Side-chain substitutions in a minibinder against a TfoX C-terminal domain protein

A methionine sits among glutamates and aspartates on a helix near the end of the target, a TfoX C-terminal domain-containing protein from Pseudomonadota. A 91-residue minibinder faces this site with its third and fourth helices.

Target sequence: MLDAYEKQPKRLRELNGFGPRSEEILAEVGIYSVEDFMAIDPYVLYAKIKPMKGMGLNSIYSIIGARENISWIEIKNTRKEEILMVLDDMGLAPK

Starting binder sequence: SLRALRETARQIKELAARIAREFGGNREFRRRLQQFQRAFNEREPNMDEVVDRLIKARRALDAGDASGEGQRAFKRLRQLFLRYLILRRAL

This is the structural model for those sequences.
Amino acid sequence: MLDAYEKQPKRLRELNGFGPRSEEILAEVGIYSVEDFMAIDPYVLYAKIKPMKGMGLNSIYSIIGARENISWIEIKNTRKEEILMVLDDMGLAPK
Amino acid sequence: SLRALRETARQIKELAARIAREFGGNREFRRRLQQFQRAFNEREPNMDEVVDRLIKARRALDAGDASGEGQRAFKRLRQLFLRYLILRRAL
């Protein structure tokens, strides 16, 4: 019997590091499903949510972590420099 | 591998020095590139600082209307540095 339901989260809030607030934020930029979240380029998604109040650099770590099922803290600790260089090329890096 | 990491670091240092000599006419870019070089050349470099300095050098290069050759050389430097970060993470 295939137990695919337990292998893939059904709701955005079930993704690693996400909760109800994450669902609210993503809904504001038109992302309502895990499928749509997984399909969008994480840096494009970050660009859409960055202008929202209270959004900071941790959001890109959270997006990537949720996609890869890795804690956002681990993403920050191991990939921050690479991510910052990508963001800088897009004009999205912190000052 | 540790050998690949060390070789990549050597290439970064050599290319940064060449860029400084050949494309360092703009004062702000030269200053920012030198800050990168000093941060990367530390005995125990702080990668947060090093990345910050490299980003600021890129911004200064773009603002200074650098030649196409200077832009391409700096892009190669950034690519080498990304390779360095990947090799470092794998250790």
């Amino acid at each position: 019997m295939l137990d695919a339901y337990e292998k893939q989260p059904k709701r955005l809030r079930e993704l690693n590091g996400f909760g109800p607030r994450s669902e609210e934020i993503l809904a504001e930029v038109g992302i309502y499903s895990v499928e749509d979240f997984m399909a969008i380029d994480p840096y494009v998604l970050y660009a859409k949510i960055k202008p929202m109040k209270g959004m900071g650099l941790n959001s890109i770590y959270s997006i990537i972590g949720a996609r890869e099922n890795i804690s956002w803290i681990e993403i920050k600790n191991t990939r921050k420099e690479e991510i910052l260089m990508v963001l800088d090329d897009m004009g999205l890096a912190p000052k | 591998s540790l050998r690949a990491l060390r070789e990549t670091a050597r290439q970064i240092k050599e290319l940064a020095a060449r860029i400084a000599r050949e494309f360092g006419g703009n004062r702000e870019f030269r200053r920012r590139l030198q800050q990168f070089q000093r941060a990367f050349n530390e005995r125990e470099p702080n990668m947060d600082e090093v990345v910050d300095r490299l980003i600021k050098a890129r911004r200064a290069l773009d603002a200074g209307d650098a030649s196409g050759e200077g832009q391409r050389a700096f892009k190669r430097l950034r690519q080498l540095f990304l390779r360095y970060l990947i090799l470092r993470r794998a250790l």

All structures and binding effects here are computed estimates that await experimental confirmation. Each step makes two substitutions in the template, the best binder so far, which at first is the starting design.

With Asp48Tyr and Val51Lys, the binder likely ranks far below the template. On helix 3, binder Asp48 forms a salt bridge with target Lys80, while binder Val51 rests against target Glu81, Leu84 and the methionine, Met85. The variant cannot be placed reliably, so its contacts are unknown, but removing a charge pair and putting lysine beside hydrophobic residues could both be costly.

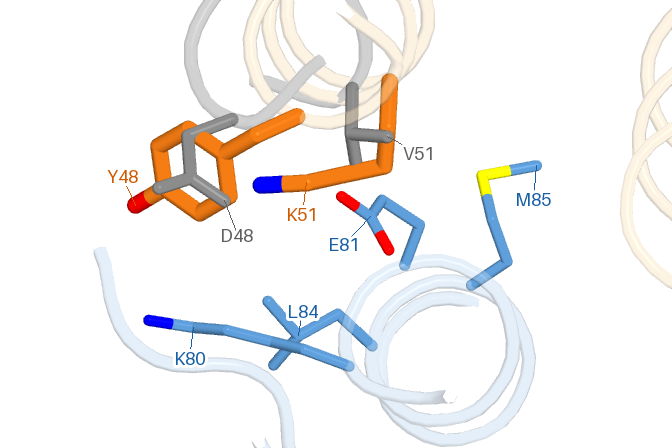
Val51Lys and Asp48Tyr are shown with old side chains in gray, new ones in orange, and target Lys80, Glu81, Leu84 and Met85 in blue. Dashes in these pictures mark polar contacts in a single prediction; the discussion ignores those that don't recur across predictions.

Under Arg58Asn and Leu82Tyr, predicted affinity moves sharply downward. In the template, Arg58 lies against target Asp88 and pairs with its charge, and binder Leu82, on helix 4, touches target Met85. No dependable pose emerges. Asparagine cannot supply the charge, and tyrosine may crowd the methionine.

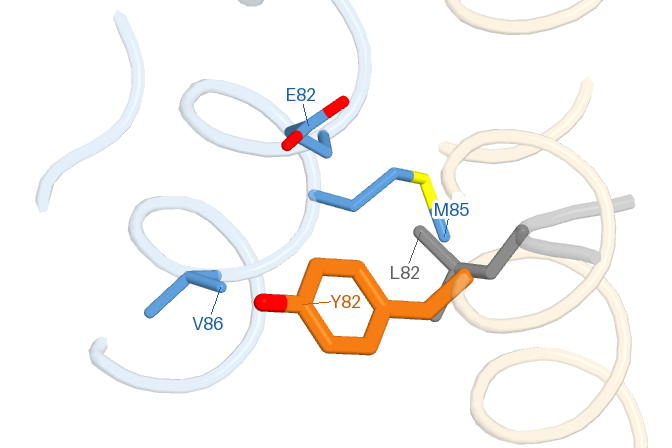
Leu82Tyr is shown with target Glu82, Met85 and Val86.

Owing to Ile55His and Arg59Ile, the modelled complex weakens greatly. Binder Ile55 originally covers target Leu84 and Asp88, and binder Arg59 makes a salt bridge to that aspartate. The new arrangement is uncertain, but a polar ring plausibly packs less well than isoleucine, and position 59 loses its charge.

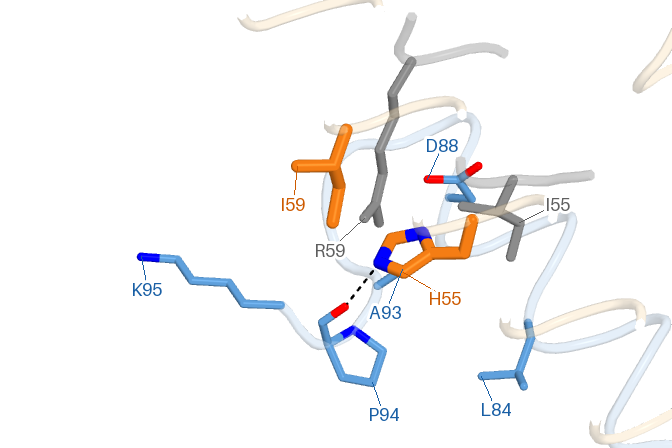
Ile55His and Arg59Ile appear with target Leu84, Asp88 and Pro94.

Following Arg59Asn and Leu85Tyr, the binder is expected to bind much less tightly. This step again removes a partner of target Asp88, and it enlarges binder Leu85, which fits against target Glu81 and Glu82. The ring may be too bulky there, although no trustworthy pose confirms this.

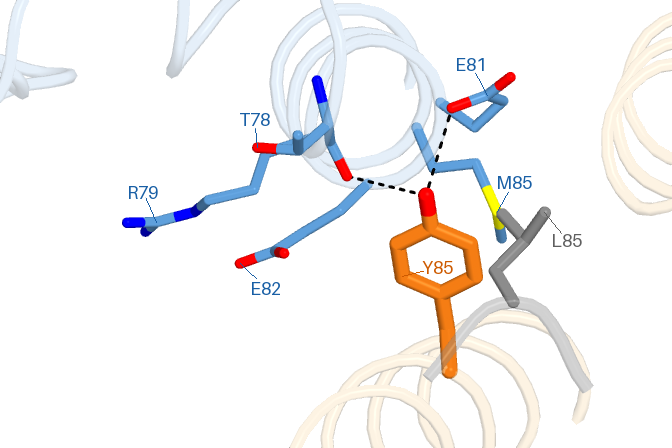
Leu85Tyr is shown with target Glu81, Glu82 and Met85.

The Arg58Lys and Arg78Ser variant is predicted to bind far less strongly. Binder Arg78 lies on target Met85, hydrogen-bonds to its backbone, and forms salt bridges with target Asp88 and Asp89. The variant's contacts are unresolved. Serine is probably too short for those roles, and lysine at 58 keeps the charge but lacks arginine's broad hydrogen-bonding group.

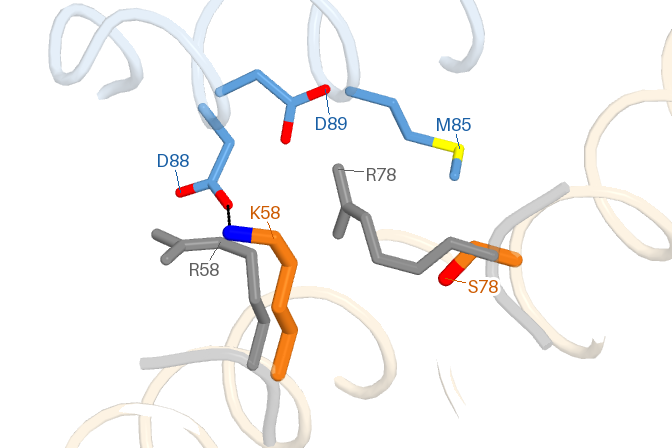
Arg78Ser and Arg58Lys appear with target Met85, Asp88 and Asp89.

Against the target, the Arg58Met and Arg78Asn form is predicted to perform far worse than the template. Both arginines pair with target Asp88, and both replacements are neutral. No reliable complex results, perhaps because the acidic patch loses two partners at once.

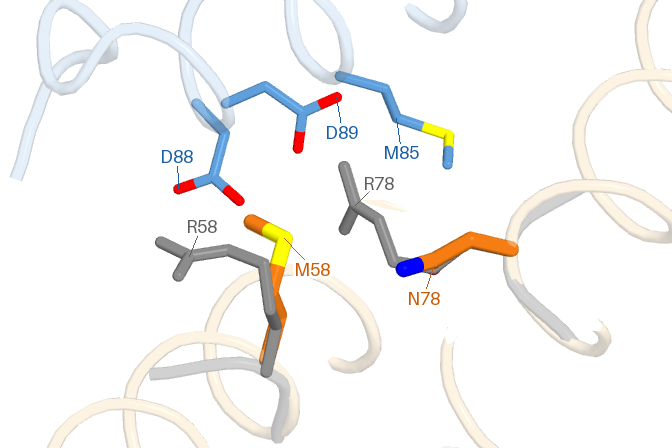
Arg78Asn and Arg58Met are laid onto the template's pose beside target Met85, Asp88 and Asp89.

With Arg58Leu and Arg59His, the binder likely ranks far below the template. Leucine might preserve some packing against target Asp88, but neither it nor a mostly neutral histidine is likely to replace the two salt bridges. The model leaves the new contacts unsettled.

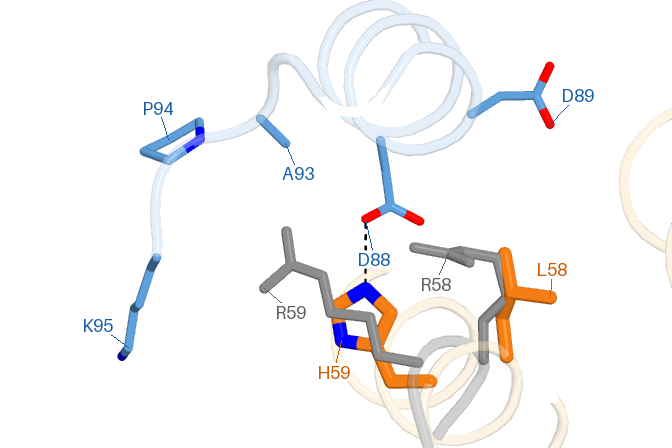
Arg59His and Arg58Leu are shown with target Asp88, Asp89 and Pro94.

Under Asp48His and Val51Ile, computed affinity moves downward. The acid that pairs with target Lys80 disappears, and the side chain facing target Leu84 and Met85 grows. The pose is again uncertain, but the loss is smaller than in the first step, possibly because position 51 stays hydrophobic.

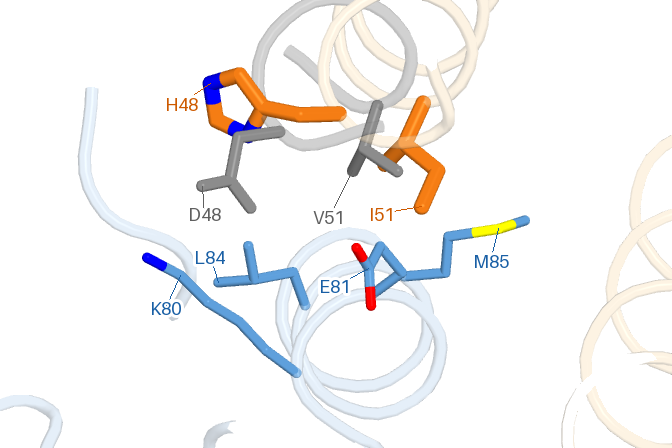
Val51Ile and Asp48His appear with target Lys80, Glu81, Leu84 and Met85.

Owing to Arg58Asn and Arg89His, the predicted complex weakens. Binder Arg89 pairs with target Glu82 but also lies near the like charge of target Arg79, so histidine may remove both an attraction and a repulsion. No clear pose is available. Since Arg58Asn fares worse with Leu82Tyr, that tyrosine seems the more damaging companion.

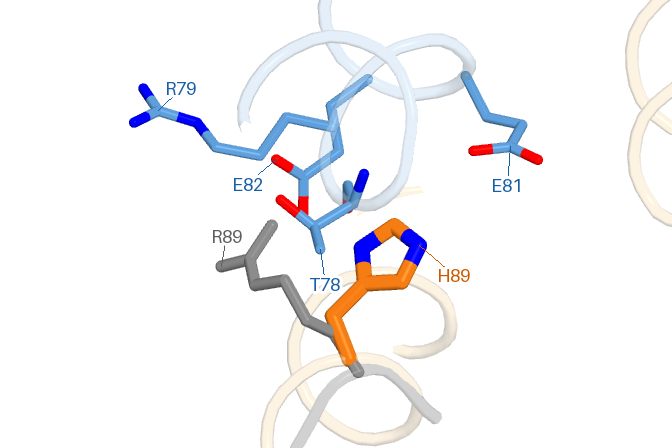
Arg89His is shown with target Arg79, Glu81 and Glu82.

Following Ile55Val and Arg58Tyr, the binder is expected to hold the target much less tightly. Valine offers less surface to target Leu84, and tyrosine cannot form a salt bridge with target Asp88. Either could matter, as the variant's placement is unresolved. The starting design remains the template.

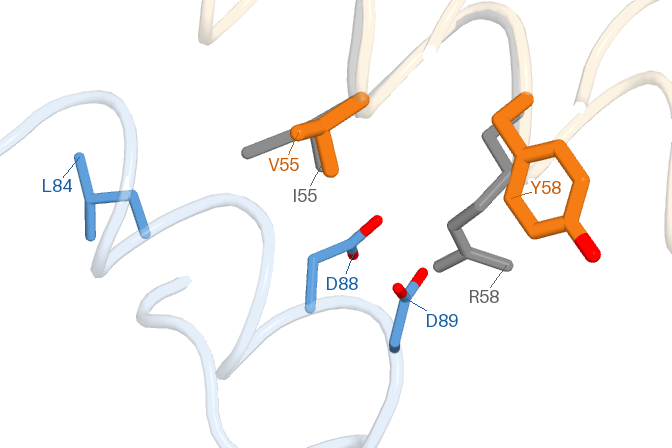
Ile55Val and Arg58Tyr are laid onto the template's pose beside target Leu84, Asp88 and Asp89.

The Asp48Glu and Phe81Leu variant is predicted to bind more strongly, and it becomes the template. Binder Glu48 keeps the bridge to target Lys80 and stays near target Glu81, while binder Leu81 takes over the contact with target Met85. Binder Arg78 and Arg89 gain packing against target Asp88 and Glu82, respectively. Meanwhile, binder Met47 leaves target Glu81, binder Val51 leaves target Leu84, and binder Arg59 loses its salt bridge. Both substitutions change shape while keeping chemical character, which may improve the fit, but neither can be credited alone.

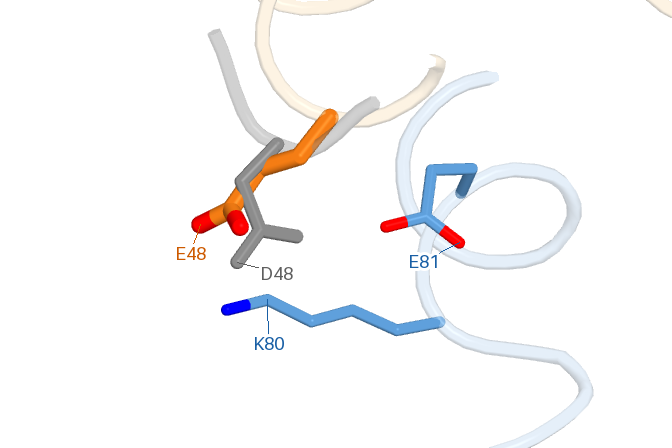
Asp48Glu is shown with target Lys80 and Glu81.

Against the target, the Leu54Phe and Arg78Met form is predicted to outperform the template, and both substitutions are carried forward. Binder Phe54 meets target Met85 as leucine did, and aromatic rings often pack favorably against methionine sulfur. Binder Met78 gives up arginine's hydrogen bond and salt bridges and simply touches target Asp89. Elsewhere, binder Ile55 gains contact with target Leu84, binder Lys75 meets target Asp89, and binder Arg59 recovers its bridge. Arg78 is thus dispensable in this setting, hinting that the earlier losses involving it owe something to position 58 or to its polar replacements.

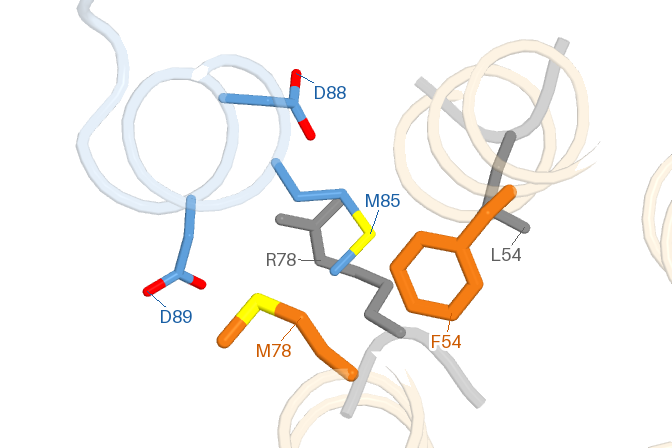
Arg78Met and Leu54Phe appear with target Met85, Asp88 and Asp89.

With Glu42Ala and Met78Ala, the binder likely ranks above the template, which it replaces. Binder position 42, in a loop, has no lasting target contact before or after, and Ala78 trades the contact with target Asp89 for a graze of target Met85. Binder Ile86 and Arg89 settle against target Glu82. The binder loses Arg59's bridge, Lys75's packing on target Asp89 and Leu82's on target Met85. These contacts do not readily explain the gain, though shedding a negative charge might help near an acidic site.

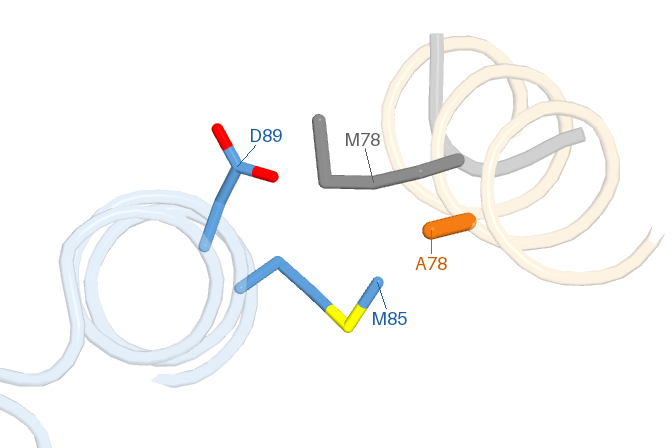
Met78Ala is shown with target Met85 and Asp89.

Under Ile55Met and Arg58Tyr, predicted affinity falls steeply. Both template residues press against target Asp88, and the variant has no dependable pose. Tyrosine at 58 again accompanies a large loss, consistent with a need for the salt bridge, although the flexible methionine may contribute.

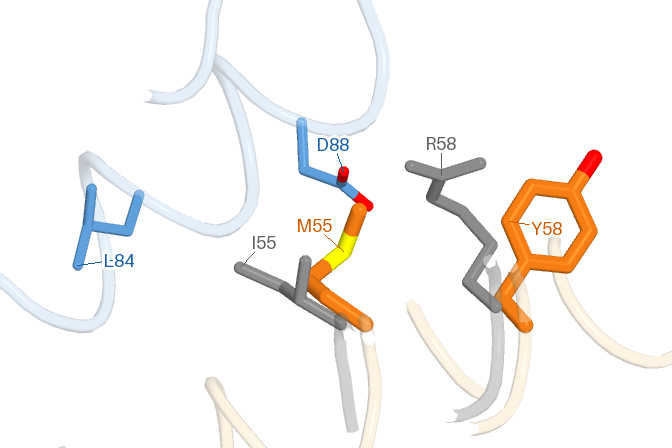
Arg58Tyr and Ile55Met are laid onto the template's pose beside target Leu84 and Asp88.

Owing to Glu48Leu and Leu85Phe, the modelled complex weakens greatly. In this template, Glu48 lies near target Glu81 without a steady salt bridge, so its contacts suggest little to lose. Binder Leu85 still fits against target Glu81 and Glu82. The new geometry is uncertain, but phenylalanine may crowd that spot, as suspected for tyrosine.

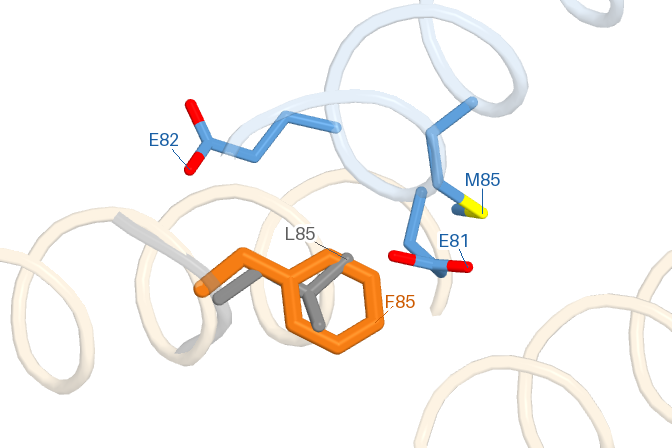
Leu85Phe is laid onto the template's pose beside target Glu81, Glu82 and Met85.

Following Lys75Arg and Leu81Ile, the binder is expected to bind about as tightly as the template, which is retained. Binder Arg75 preserves lysine's salt bridge to target Asp89, and binder Ile81 preserves the contact with target Met85. Similar chemistry appears to do similar work.

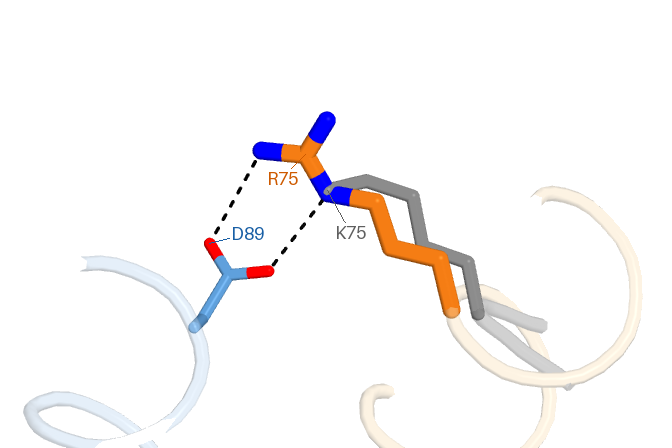
Lys75Arg is shown with target Asp89.

The best design overall carries Glu42Ala, Asp48Glu, Leu54Phe, Arg78Ala and Phe81Leu. It is predicted to bind far better than the start, and its interface is modelled with confidence.

Final binder sequence: SLRALRETARQIKELAARIAREFGGNREFRRRLQQFQRAFNAREPNMEEVVDRFIKARRALDAGDASGEGQRAFKRLAQLLLRYLILRRAL

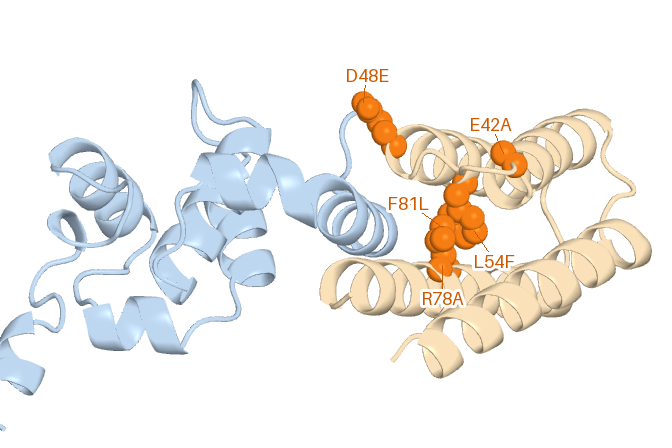
The final complex shows the target in pale blue and the binder in pale orange, with side chains that differ from the start as orange spheres.

The predictions favor a binder that surrounds target Met85 with hydrophobic side chains: valine at 51, phenylalanine at 54, and leucine or isoleucine at 81. Aliphatic residues extend this surface, with binder Ile55 against target Asp88 and binder Leu82, Leu85 and Ile86 around target Glu82. Positive charges border it, with binder Arg58 pairing with target Asp88, lysine or arginine at 75 with target Asp89, and binder Arg89 with target Glu82. Binder Arg59 hydrogen-bonds to the backbone of target Pro94. The favored designs also keep an acid at 48, while position 78 can be as small as alanine.

The predictions disfavor replacing binder Arg58, even with lysine, as well as changing Ile55 or Arg59, putting a charge at 51, or placing aromatic rings at 82 or 85. Because every substitution is tested alongside another, these preferences for individual positions remain inferences.